This site on an excisionase from Leptotrichiaceae poses a mixed chemical problem: a binder has to accommodate arginine, lysine and glutamine side chains while covering hydrophobic groups on a helix and a neighbouring strand.

Target sequence: MKITLTVKEAAEFTKLGEQQIRVGLQRKILPFGIAIGKPSKTRKDFIVYRYHIPIKKVEDYMGIKYDDYLKNIV

Starting antibody Fv: VH: QVQLQESGPGLVKPSETLSLTCTVSGFSISGYDWSWIRQPPGKGLEWIGYISYDGSTYFHSPLKSRVTISVDTSKNQFSLKLSSVTAADTAVYYCAKLSFRVGDSDEVPIQRAYWGQGTLVTVSS VL: DIQMTQSPSSLSASVGDRVTITCRASENIYDDLAWYQQKQGKAPKLLLYAADSLEDGVPSRFSGSGSGTDYTLTISSLQPEDFATYFCQHYFNKPPTFGQGTKLEIK

This is the structural model for those sequences.
């Protein structure tokens, strides 16, 4: 059972750009997920982000169900 | 501590090739992005180009046909060549470690810019 | 390419003044903006990154603000050592580009 979206899936659903979502989550501007950062193991002065984007939070943001969105993709 | 130092001739004749080397100390040149920037006297900063951690290069479009940037990992150096110079290429040339976001990358820089001291290159007969 | 436009081009001010310098990007740069100070004959020195984050060792009188396309550097009480040229630079994508600079002069 799918309970989270990738950045790409969230971008397709919300019509936001992928980078808008990454930066929006990193800076806590967007309400539908979190960005979890860890220092890079291989590159000094870099943070590696992973994202947690619950489907229900994106649905609340959009006002429509993700399953309904998928049924209507042309 | 990361330190960058430019070296090369301070005087270059018109139509010849400007050649500079940046020596990096404090950690390995591999795995990072390295830039050349120039500043004509009394003017602003112009980014020339960079060489990325994967060896790919990107150049400022007006200069692209004349610019080469390369890396020598055995010497921990990267280099700039600018061909067919004119008086308009007279500037202070800086090497720098500048990080920037790549849109499809999960690695995001904590911007900690490191600049060399700069070297004046004069293009004159 | 993203163009960065600074204003003003130059500014005269006295010690103790509050100074603001603005920077506008041609498109959203998502706070991926750095501010540099450059004293004559010296390399640029990083002051702020991520629009409002102060680099280590930079005095707290320097601050940044803004979002989207419009950003501001503020010096809250100008000191004699602050007379310099200031540049903004985005690092949102390649190429990273600079504003044309703002020369801050003593009145």
């Amino acid at each position: 059972m799918k309970i989270t979206l990738t950045v790409k899936e969230a971008a397709e659903f919300t019509k936001l750009g992928e980078q808008q979502i990454r930066v929006g989550l990193q800076r806590k501007i967007l309400p539908f997920g979190i960005a979890i950062g860890k220092p890079s193991k291989t590159r000094k002065d870099f943070i590696v982000y992973r994202y947690h984007i619950p489907i229900k939070k994106v649905e609340d943001y959009m006002g429509i169900k993700y399953d309904d969105y998928l049924k209507n993709i042309v | 501590q990361v330190q960058l130092q430019e070296s090369g001739p301070g005087l270059v004749k018109p139509s010849e090739t400007l050649s500079l080397t940046c020596t990096v100390s404090g950690f390995s040149i591999s795995g990072y992005d390295w830039s050349w920037i120039r500043q004509p006297p009394g003017k602003g900063l112009e980014w020339i180009g960079y060489i990325s951690y994967d060896g790919s290069t990107y150049f400022h479009s007006p200069l692209k046909s004349r610019v080469t940037i390369s890396v020598d990992t055995s010497k921990n150096q990267f280099s700039l060549k600018l061909s067919s110079v004119t008086a308009a290429d007279t500037a202070v040339y800086y090497c720098a470690k500048l990080s920037f976001r790549v849109g499809d990358s999960d690695e995001v820089p904590i911007q900690r810019a490191y600049w060399g001291q700069g070297t004046l290159v004069t293009v004159s007969s | 390419d993203i163009q960065m436009t600074q204003s003003p081009s130059s500014l005269s001010a006295s010690v103790g003044d509050r100074v603001t310098i603005t920077c506008r990007a041609s498109e959203n740069i998502y706070d991926d903006l750095a501010w540099y100070q450059q004293k004559q004959g010296k390399a640029p020195k990083l002051l702020l990154y991520a629009a409002d984050s102060l680099e280590d060792g930079v005095p707290s009188r320097f601050s940044g603000s803004g979002s989207g396309t419009d950003y501001t550097l503020t010096i809250s009480s100008l000191q004699p050592e602050d007379f310099a040229t200031y540049f903004c630079q985005h690092y949102f994508n390649k190429p990273p580009t600079f504003g044309q600079g703002t020369k801050l002069e003593i009145k």

All structures and binding outcomes here come from computation, with no experiment behind them. Numbering is sequential along each chain, rather than by an antibody scheme. Binder residues are labelled heavy or light, and unlabelled residues are the target's. Each step is compared with the reference, the best design so far.

## Step 1: CDR-H3 and CDR-L1

Heavy Pro109→Trp + light Asp31→Arg scores below the starting design. In the original, the proline rests against Phe46 and the aspartate forms a salt bridge with Arg27. The variant cannot be placed reliably, but crowding at Phe46 or repulsion from Arg27 could be responsible.

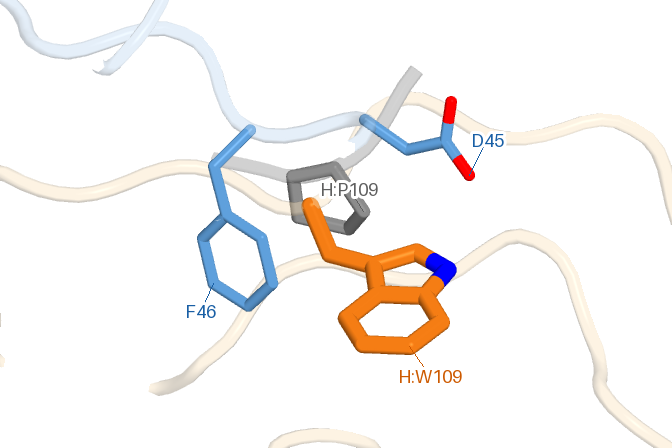
Heavy Pro109→Trp near Asp45 and Phe46, with the old side chain gray, the new one orange and target residues blue. Only one of the repeated predictions is pictured each time, with dashes for its possible hydrogen bonds; the text goes by what most predictions agree on, which may be fewer bonds.

## Step 2: Three loops

Heavy Tyr53→His + heavy Ile110→Glu + light Asp31→Leu ranks about level with the reference, which stays. The original residues contact Arg43, Asp45 with Ile47, and Arg27, respectively. Replacing them might seem costly, and with the new pose uncertain, the contacts cannot explain the tie.

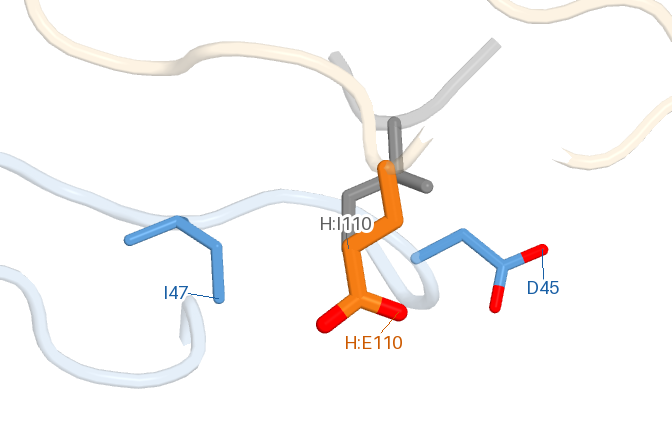
Heavy Ile110→Glu beside Asp45 and Ile47.

## Step 3: The CDR-H3 tip and CDR-L2

With heavy Ser105→Ala + heavy Glu107→Thr + light Asp52→Ser, computed binding goes up, and this becomes the reference.

Heavy Ala105 packs against Arg22, where serine had no stable contact. Heavy Thr107 leans on Phe46, giving up the glutamate's salt bridge to Arg43, hydrogen bond to Ser40 and packing on Val48. Light Ser52 drops a salt bridge to Arg27. Exposed ion pairs often repay little of their desolvation cost, so the new packing may be worth more, though no single substitution can be credited.

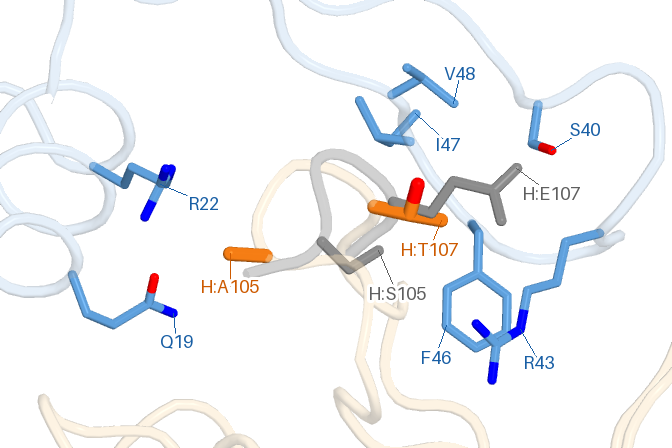
Heavy Glu107→Thr + heavy Ser105→Ala, with Arg22, Ser40, Arg43, Phe46 and Val48.

## Step 4: Along the helix

Heavy Arg112→Lys + light Tyr30→Trp outperforms the reference in silico and replaces it. The tryptophan covers Gln19, Gln20 and Val23 as tyrosine did, but without its backbone hydrogen bond with Arg27. The broader ring may cover this helix face better. The lysine only grazes Asp45, where arginine made no lasting contact.

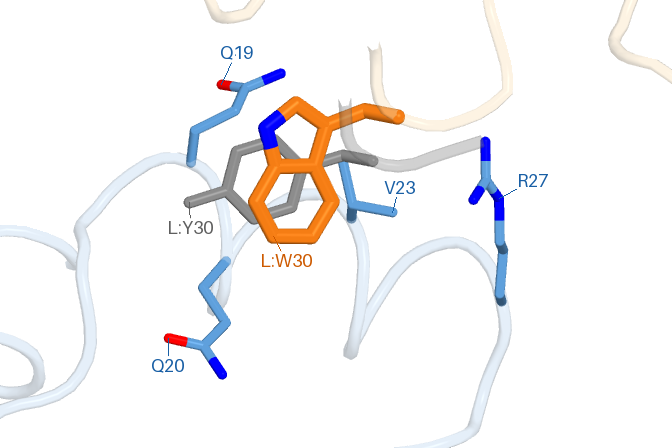
Light Tyr30→Trp with Gln19, Gln20, Val23 and Arg27.

## Step 5: CDR-H2 and CDR-L1

Predicted affinity falls sharply with heavy Tyr50→Glu + light Asp31→Tyr, so neither is kept. Heavy Tyr50 has no regular target contact, while tyrosine at light 31 cannot reproduce the salt bridge to Arg27. Lacking a dependable pose, we cannot tell whether that or the new glutamate matters more.

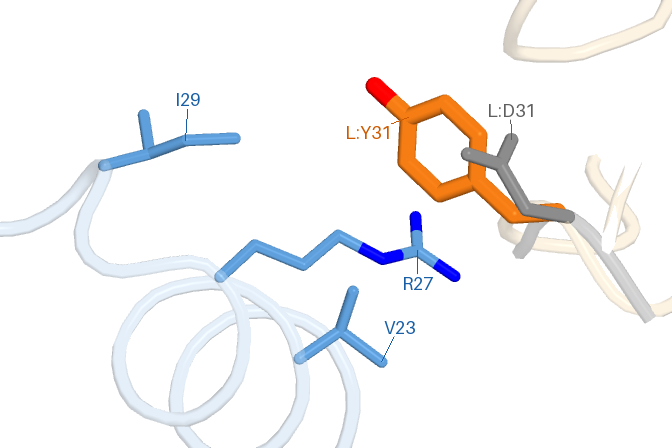
Light Asp31→Tyr laid onto the earlier pose, near Val23, Arg27 and Ile29.

## Step 6: Around Asp45

Heavy Tyr32→Trp + heavy Lys97→Trp ranks far lower. In the reference, the tyrosine lies against Lys44 and Asp45, and the lysine pairs with Asp45. The variant's placement is unresolved, but it plausibly suffers from adding bulk while removing the aspartate's charge partner.

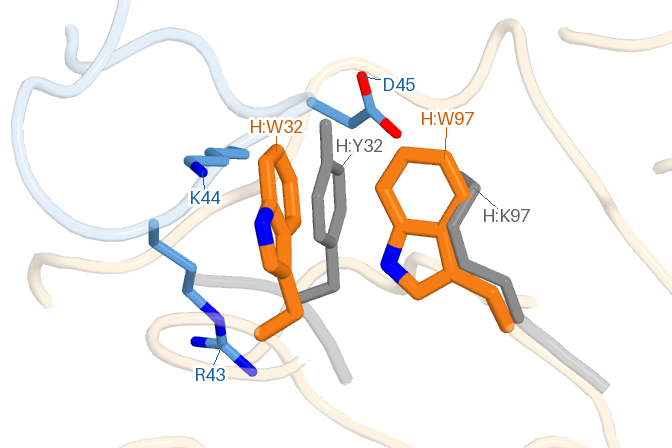
Heavy Tyr32→Trp + heavy Lys97→Trp laid onto the earlier pose, beside Arg43, Lys44 and Asp45.

## Step 7: Heavy 50 and 100

Heavy Tyr50→His + heavy Phe100→Ile scores above the reference and is carried forward. Neither residue at heavy 50 holds onto the target. At heavy 100, faint contact with Arg43 and Phe46 shrinks to a brush with Phe46. These contacts do not account for the gain.

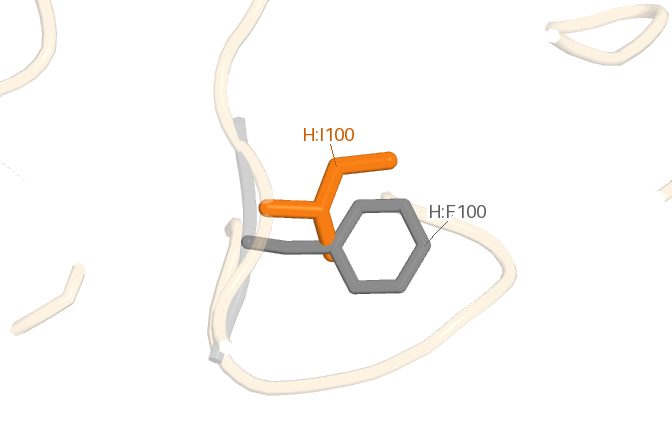
Heavy Phe100→Ile, with no target residue close enough to draw.

## Step 8: Heavy 31 and 100

Computed binding goes down for heavy Gly31→Asn + heavy Ile100→Lys. The glycine's backbone hydrogen bond to Lys44 gives way to a light touch on Thr42, and heavy Tyr53 loses its packing there. The lysine, like isoleucine, only skims Phe46.

Elsewhere, light Asp32 gains a salt bridge to Arg27. Heavy Arg101 hydrogen-bonds to Gln26 but also approaches Arg27's like charge. Glycine's backbone freedom may be what lets CDR-H1 meet the target loop.

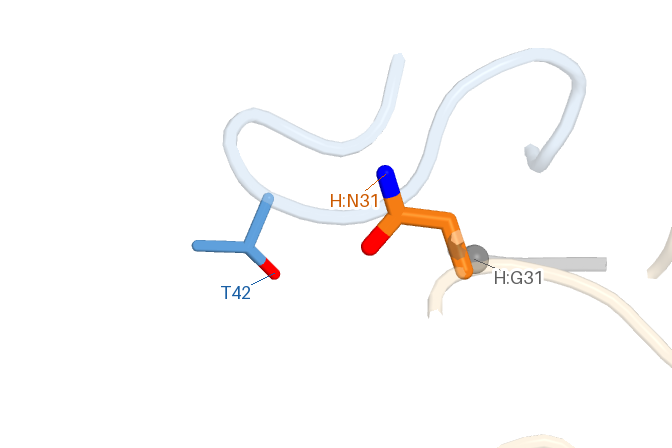
Heavy Gly31→Asn near Thr42, with the old binder laid onto the new pose.

## Step 9: Heavy 32 and 106

Heavy Tyr32→Gln + heavy Asp106→Lys underperforms badly in silico. The lysine keeps the backbone bond to Tyr49 but loses the salt bridge to Arg22. The glutamine trades ring packing on Lys44 and Asp45 for a hydrogen bond to the Lys44 backbone and contact with Phe46.

The pose shifts, breaking the links from heavy Gly31 to Lys44, heavy Tyr53 to Thr42 and heavy Lys97 to Asp45. New packing by heavy Phe27 and heavy Arg101 apparently cannot compensate.

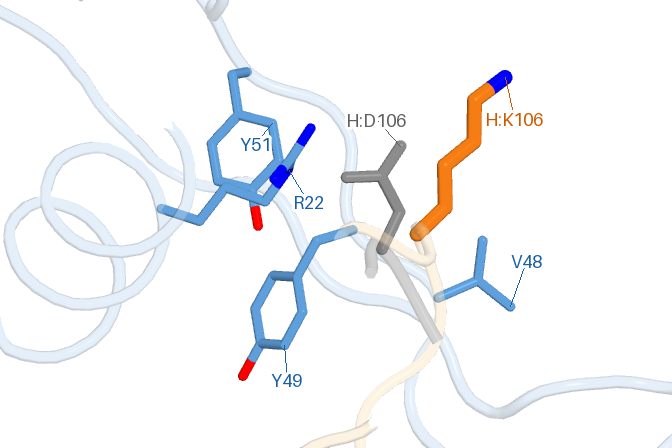
Heavy Asp106→Lys with Arg22, Val48, Tyr49 and Tyr51.

## Step 10: Across the heavy CDRs

For heavy Tyr32→Pro + heavy Tyr53→Asp + heavy Thr107→Leu, predicted affinity falls steeply. The substitutions remove the rings lining the Thr42–Asp45 loop and enlarge a side chain resting on Phe46. Lost loop packing is a reasonable suspect, although no trustworthy pose emerges.

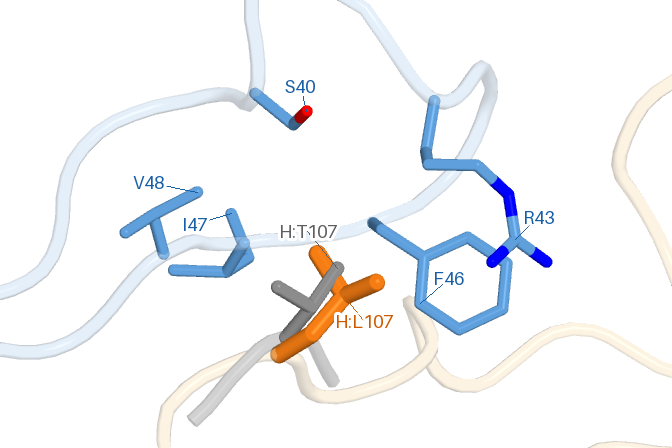
Heavy Thr107→Leu near Ser40, Arg43, Phe46 and Val48.

## Step 11: CDR-H3 and CDR-L3

Heavy Leu98→Ile + light Phe92→Gln ranks higher and becomes the reference. Light Phe92 touched Gln19 in the starting design, but here neither position has a stable target contact before or after substitution. Any benefit is presumably indirect, perhaps through loop shape.

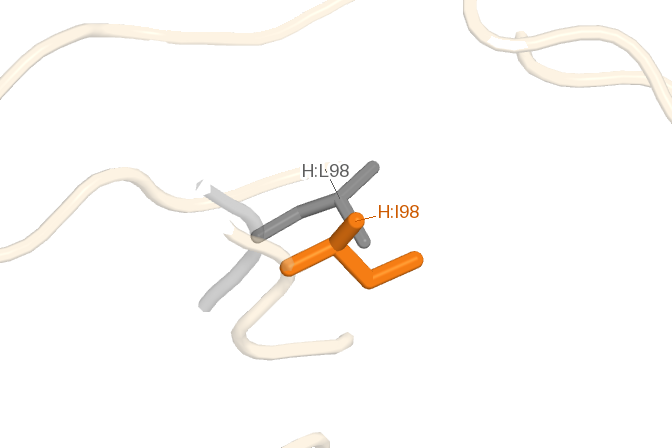
Heavy Leu98→Ile, with no target residue near enough to be shown.

## Step 12: Near Phe46

Heavy Asp33→Arg + heavy Ile100→Leu scores well below the reference. The arginine loses the aspartate's marginal contact with Phe46, while leucine retains isoleucine's. The binder shifts, detaching heavy Gly31 from Lys44, heavy Tyr32 from Asp45 and heavy Tyr53 from Thr42. A long cation may sit poorly near this basic loop.

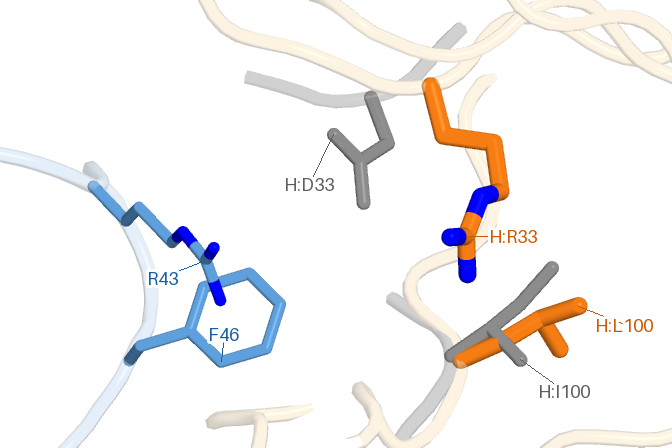
Heavy Asp33→Arg + heavy Ile100→Leu with Arg43 and Phe46.

## Step 13: Heavy 99 and light 30

Computed binding goes down markedly with heavy Ser99→Ala + light Trp30→Tyr. The serine sits against Phe46 and the tryptophan spans Gln19, Gln20 and Val23, but the variant's contacts are uncertain. The result fits a preference for tryptophan, as step 4 suggested, though the missing serine hydroxyl could also matter.

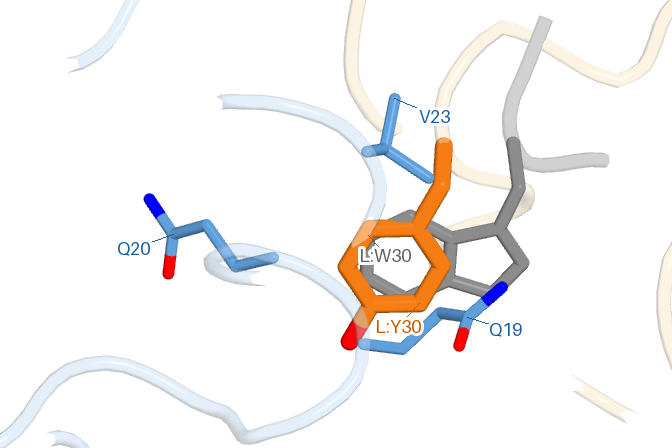
Light Trp30→Tyr beside Gln19, Gln20 and Val23.

## Step 14: Heavy 31 and 99

Heavy Gly31→Leu + heavy Ser99→His ranks much lower. Larger side chains replace the glycine bonded to the Lys44 backbone and the serine against Phe46. No reliable pose results, so crowding at these close approaches remains an inference.

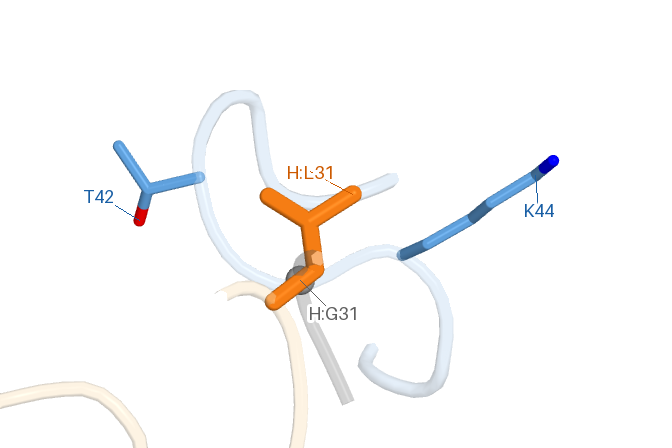
Heavy Gly31→Leu near Thr42 and Lys44.

## Step 15: Heavy 33 and 108

Heavy Asp33→Trp + heavy Val108→Tyr brings a large fall in predicted affinity. The tryptophan packs more fully on Phe46. The tyrosine preserves valine's backbone bond to Ile47 and packing on Tyr49, and adds hydrogen bonds to Gln19 and Gln26.

However, heavy Gly31 lets go of Lys44 and heavy Tyr53 leaves Thr42. The local gains seem to cost the binder its fit against that loop.

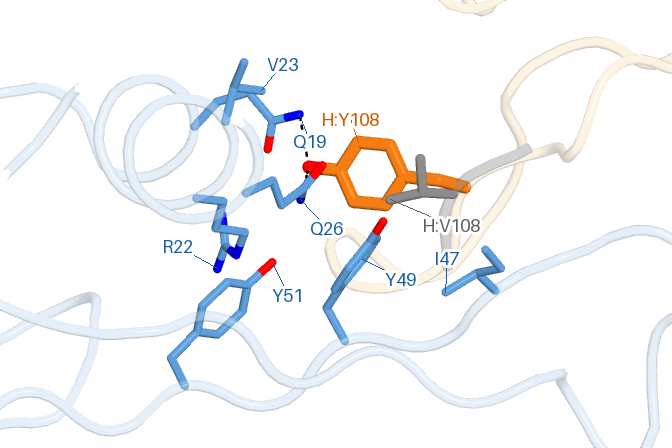
Heavy Val108→Tyr with Gln19, Gln26, Ile47 and Tyr49.

## Step 16: Heavy 53 and 108

Heavy Tyr53→Asp + heavy Val108→Ile scores far below the reference. Isoleucine retains valine's contacts with Ile47 and Tyr49, whereas aspartate loses the ring's packing on Thr42 and Arg43. Heavy Val102 also leaves Arg43, while light Asp31 gains packing on Arg27. The missing ring is the likelier cause: an acid near Arg43 does not automatically form a salt bridge.

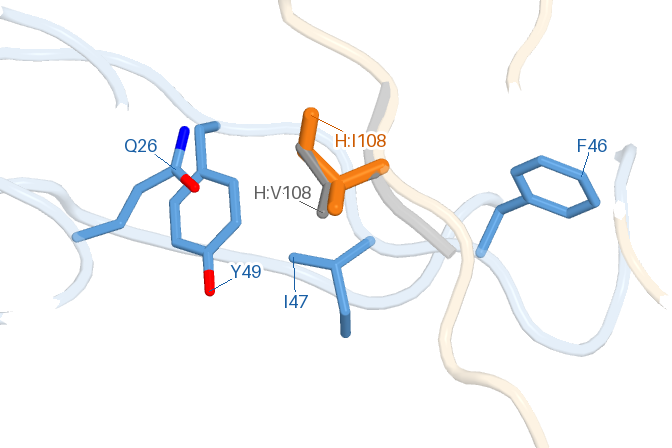
Heavy Val108→Ile beside Gln26, Phe46, Ile47 and Tyr49.

## Step 17: CDR-H1 and heavy 108

Heavy Gly31→Asn + heavy Tyr32→Asp + heavy Val108→Thr underperforms by a wide margin in silico. Polar side chains replace the residues holding Lys44 and Asp45, as well as the valine against Tyr49. The pose is uncertain, though lost packing and an acid facing Asp45 could both hurt.

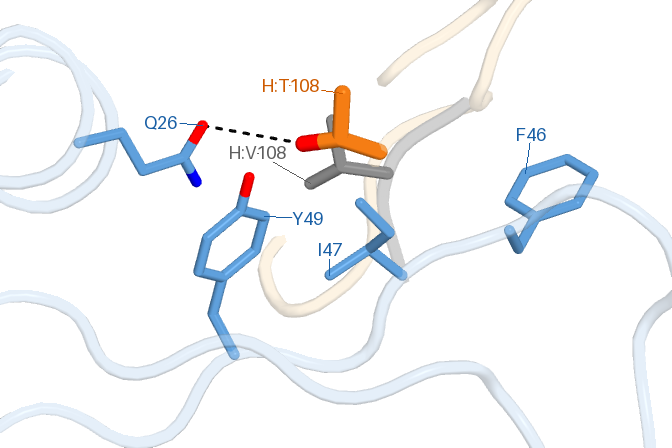
Heavy Val108→Thr with Gln26, Phe46, Ile47 and Tyr49.

## Step 18: Heavy 30, 102 and 107

Heavy Ser30→Gln + heavy Val102→Tyr + heavy Thr107→Phe ranks lower. The phenylalanine reaches beyond Phe46 to Ser40, Arg43 and Val48. Heavy Ile100 gains a backbone hydrogen bond with Arg43, and light Asp31 packs on Arg27.

Against that, the tyrosine loses valine's hold on Arg43 and Phe46, the glutamine loses serine's backbone hydrogen bond with Lys44, and heavy Tyr53 leaves Thr42. Those losses appear to outweigh the extra coverage.

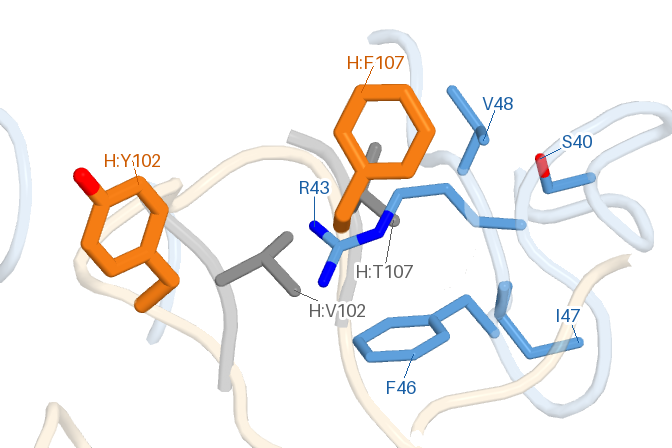
Heavy Thr107→Phe + heavy Val102→Tyr with Ser40, Arg43, Phe46 and Val48.

## What this target wants

The best design is the step 11 reference, combining the substitutions from steps 3, 4, 7 and 11. It ranks far higher than the start and has a confidently predicted interface.

Final Fv: VH: QVQLQESGPGLVKPSETLSLTCTVSGFSISGYDWSWIRQPPGKGLEWIGHISYDGSTYFHSPLKSRVTISVDTSKNQFSLKLSSVTAADTAVYYCAKISIRVGDADTVPIQKAYWGQGTLVTVSS VL: DIQMTQSPSSLSASVGDRVTITCRASENIWDDLAWYQQKQGKAPKLLLYAASSLEDGVPSRFSGSGSGTDYTLTISSLQPEDFATYFCQHYQNKPPTFGQGTKLEIK

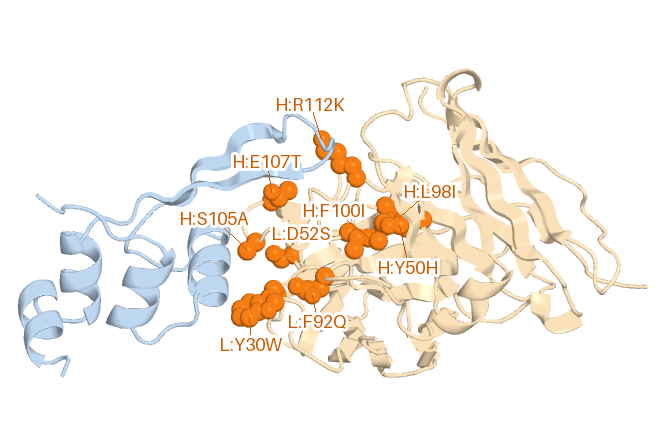
The final complex, with the target pale blue, the binder pale orange and side chains that differ from the start as orange spheres.

The predictions favor a CDR-H3 that pairs with the target's backbone: heavy Asp106 with Tyr49, heavy Val108 with Ile47 and heavy Ile110 with Asp45. Compact side chains surround Phe46, namely heavy Ser99, Val102, Thr107 and Pro109, while heavy Ala105 rests on Arg22.

At the Thr42–Asp45 loop, they favor small residues at heavy 30 and 31 for backbone hydrogen bonding with Lys44, and tyrosines at heavy 32 and 53 for packing. On the helix, they favor a broad aromatic at light 30 over Gln19, Gln20 and Val23.

The retained charge pairs are heavy Lys97 with Asp45, heavy Asp106 with Arg22 and light Asp31 with Arg27, although step 2 leaves the need for the last in doubt. Every substitution was tested alongside others, so these preferences are inferred. On that basis, avoid reversing those charges, stripping the rings from the target loop, or adding bulk that wins local contacts while pulling the binder away from Thr42 and Lys44.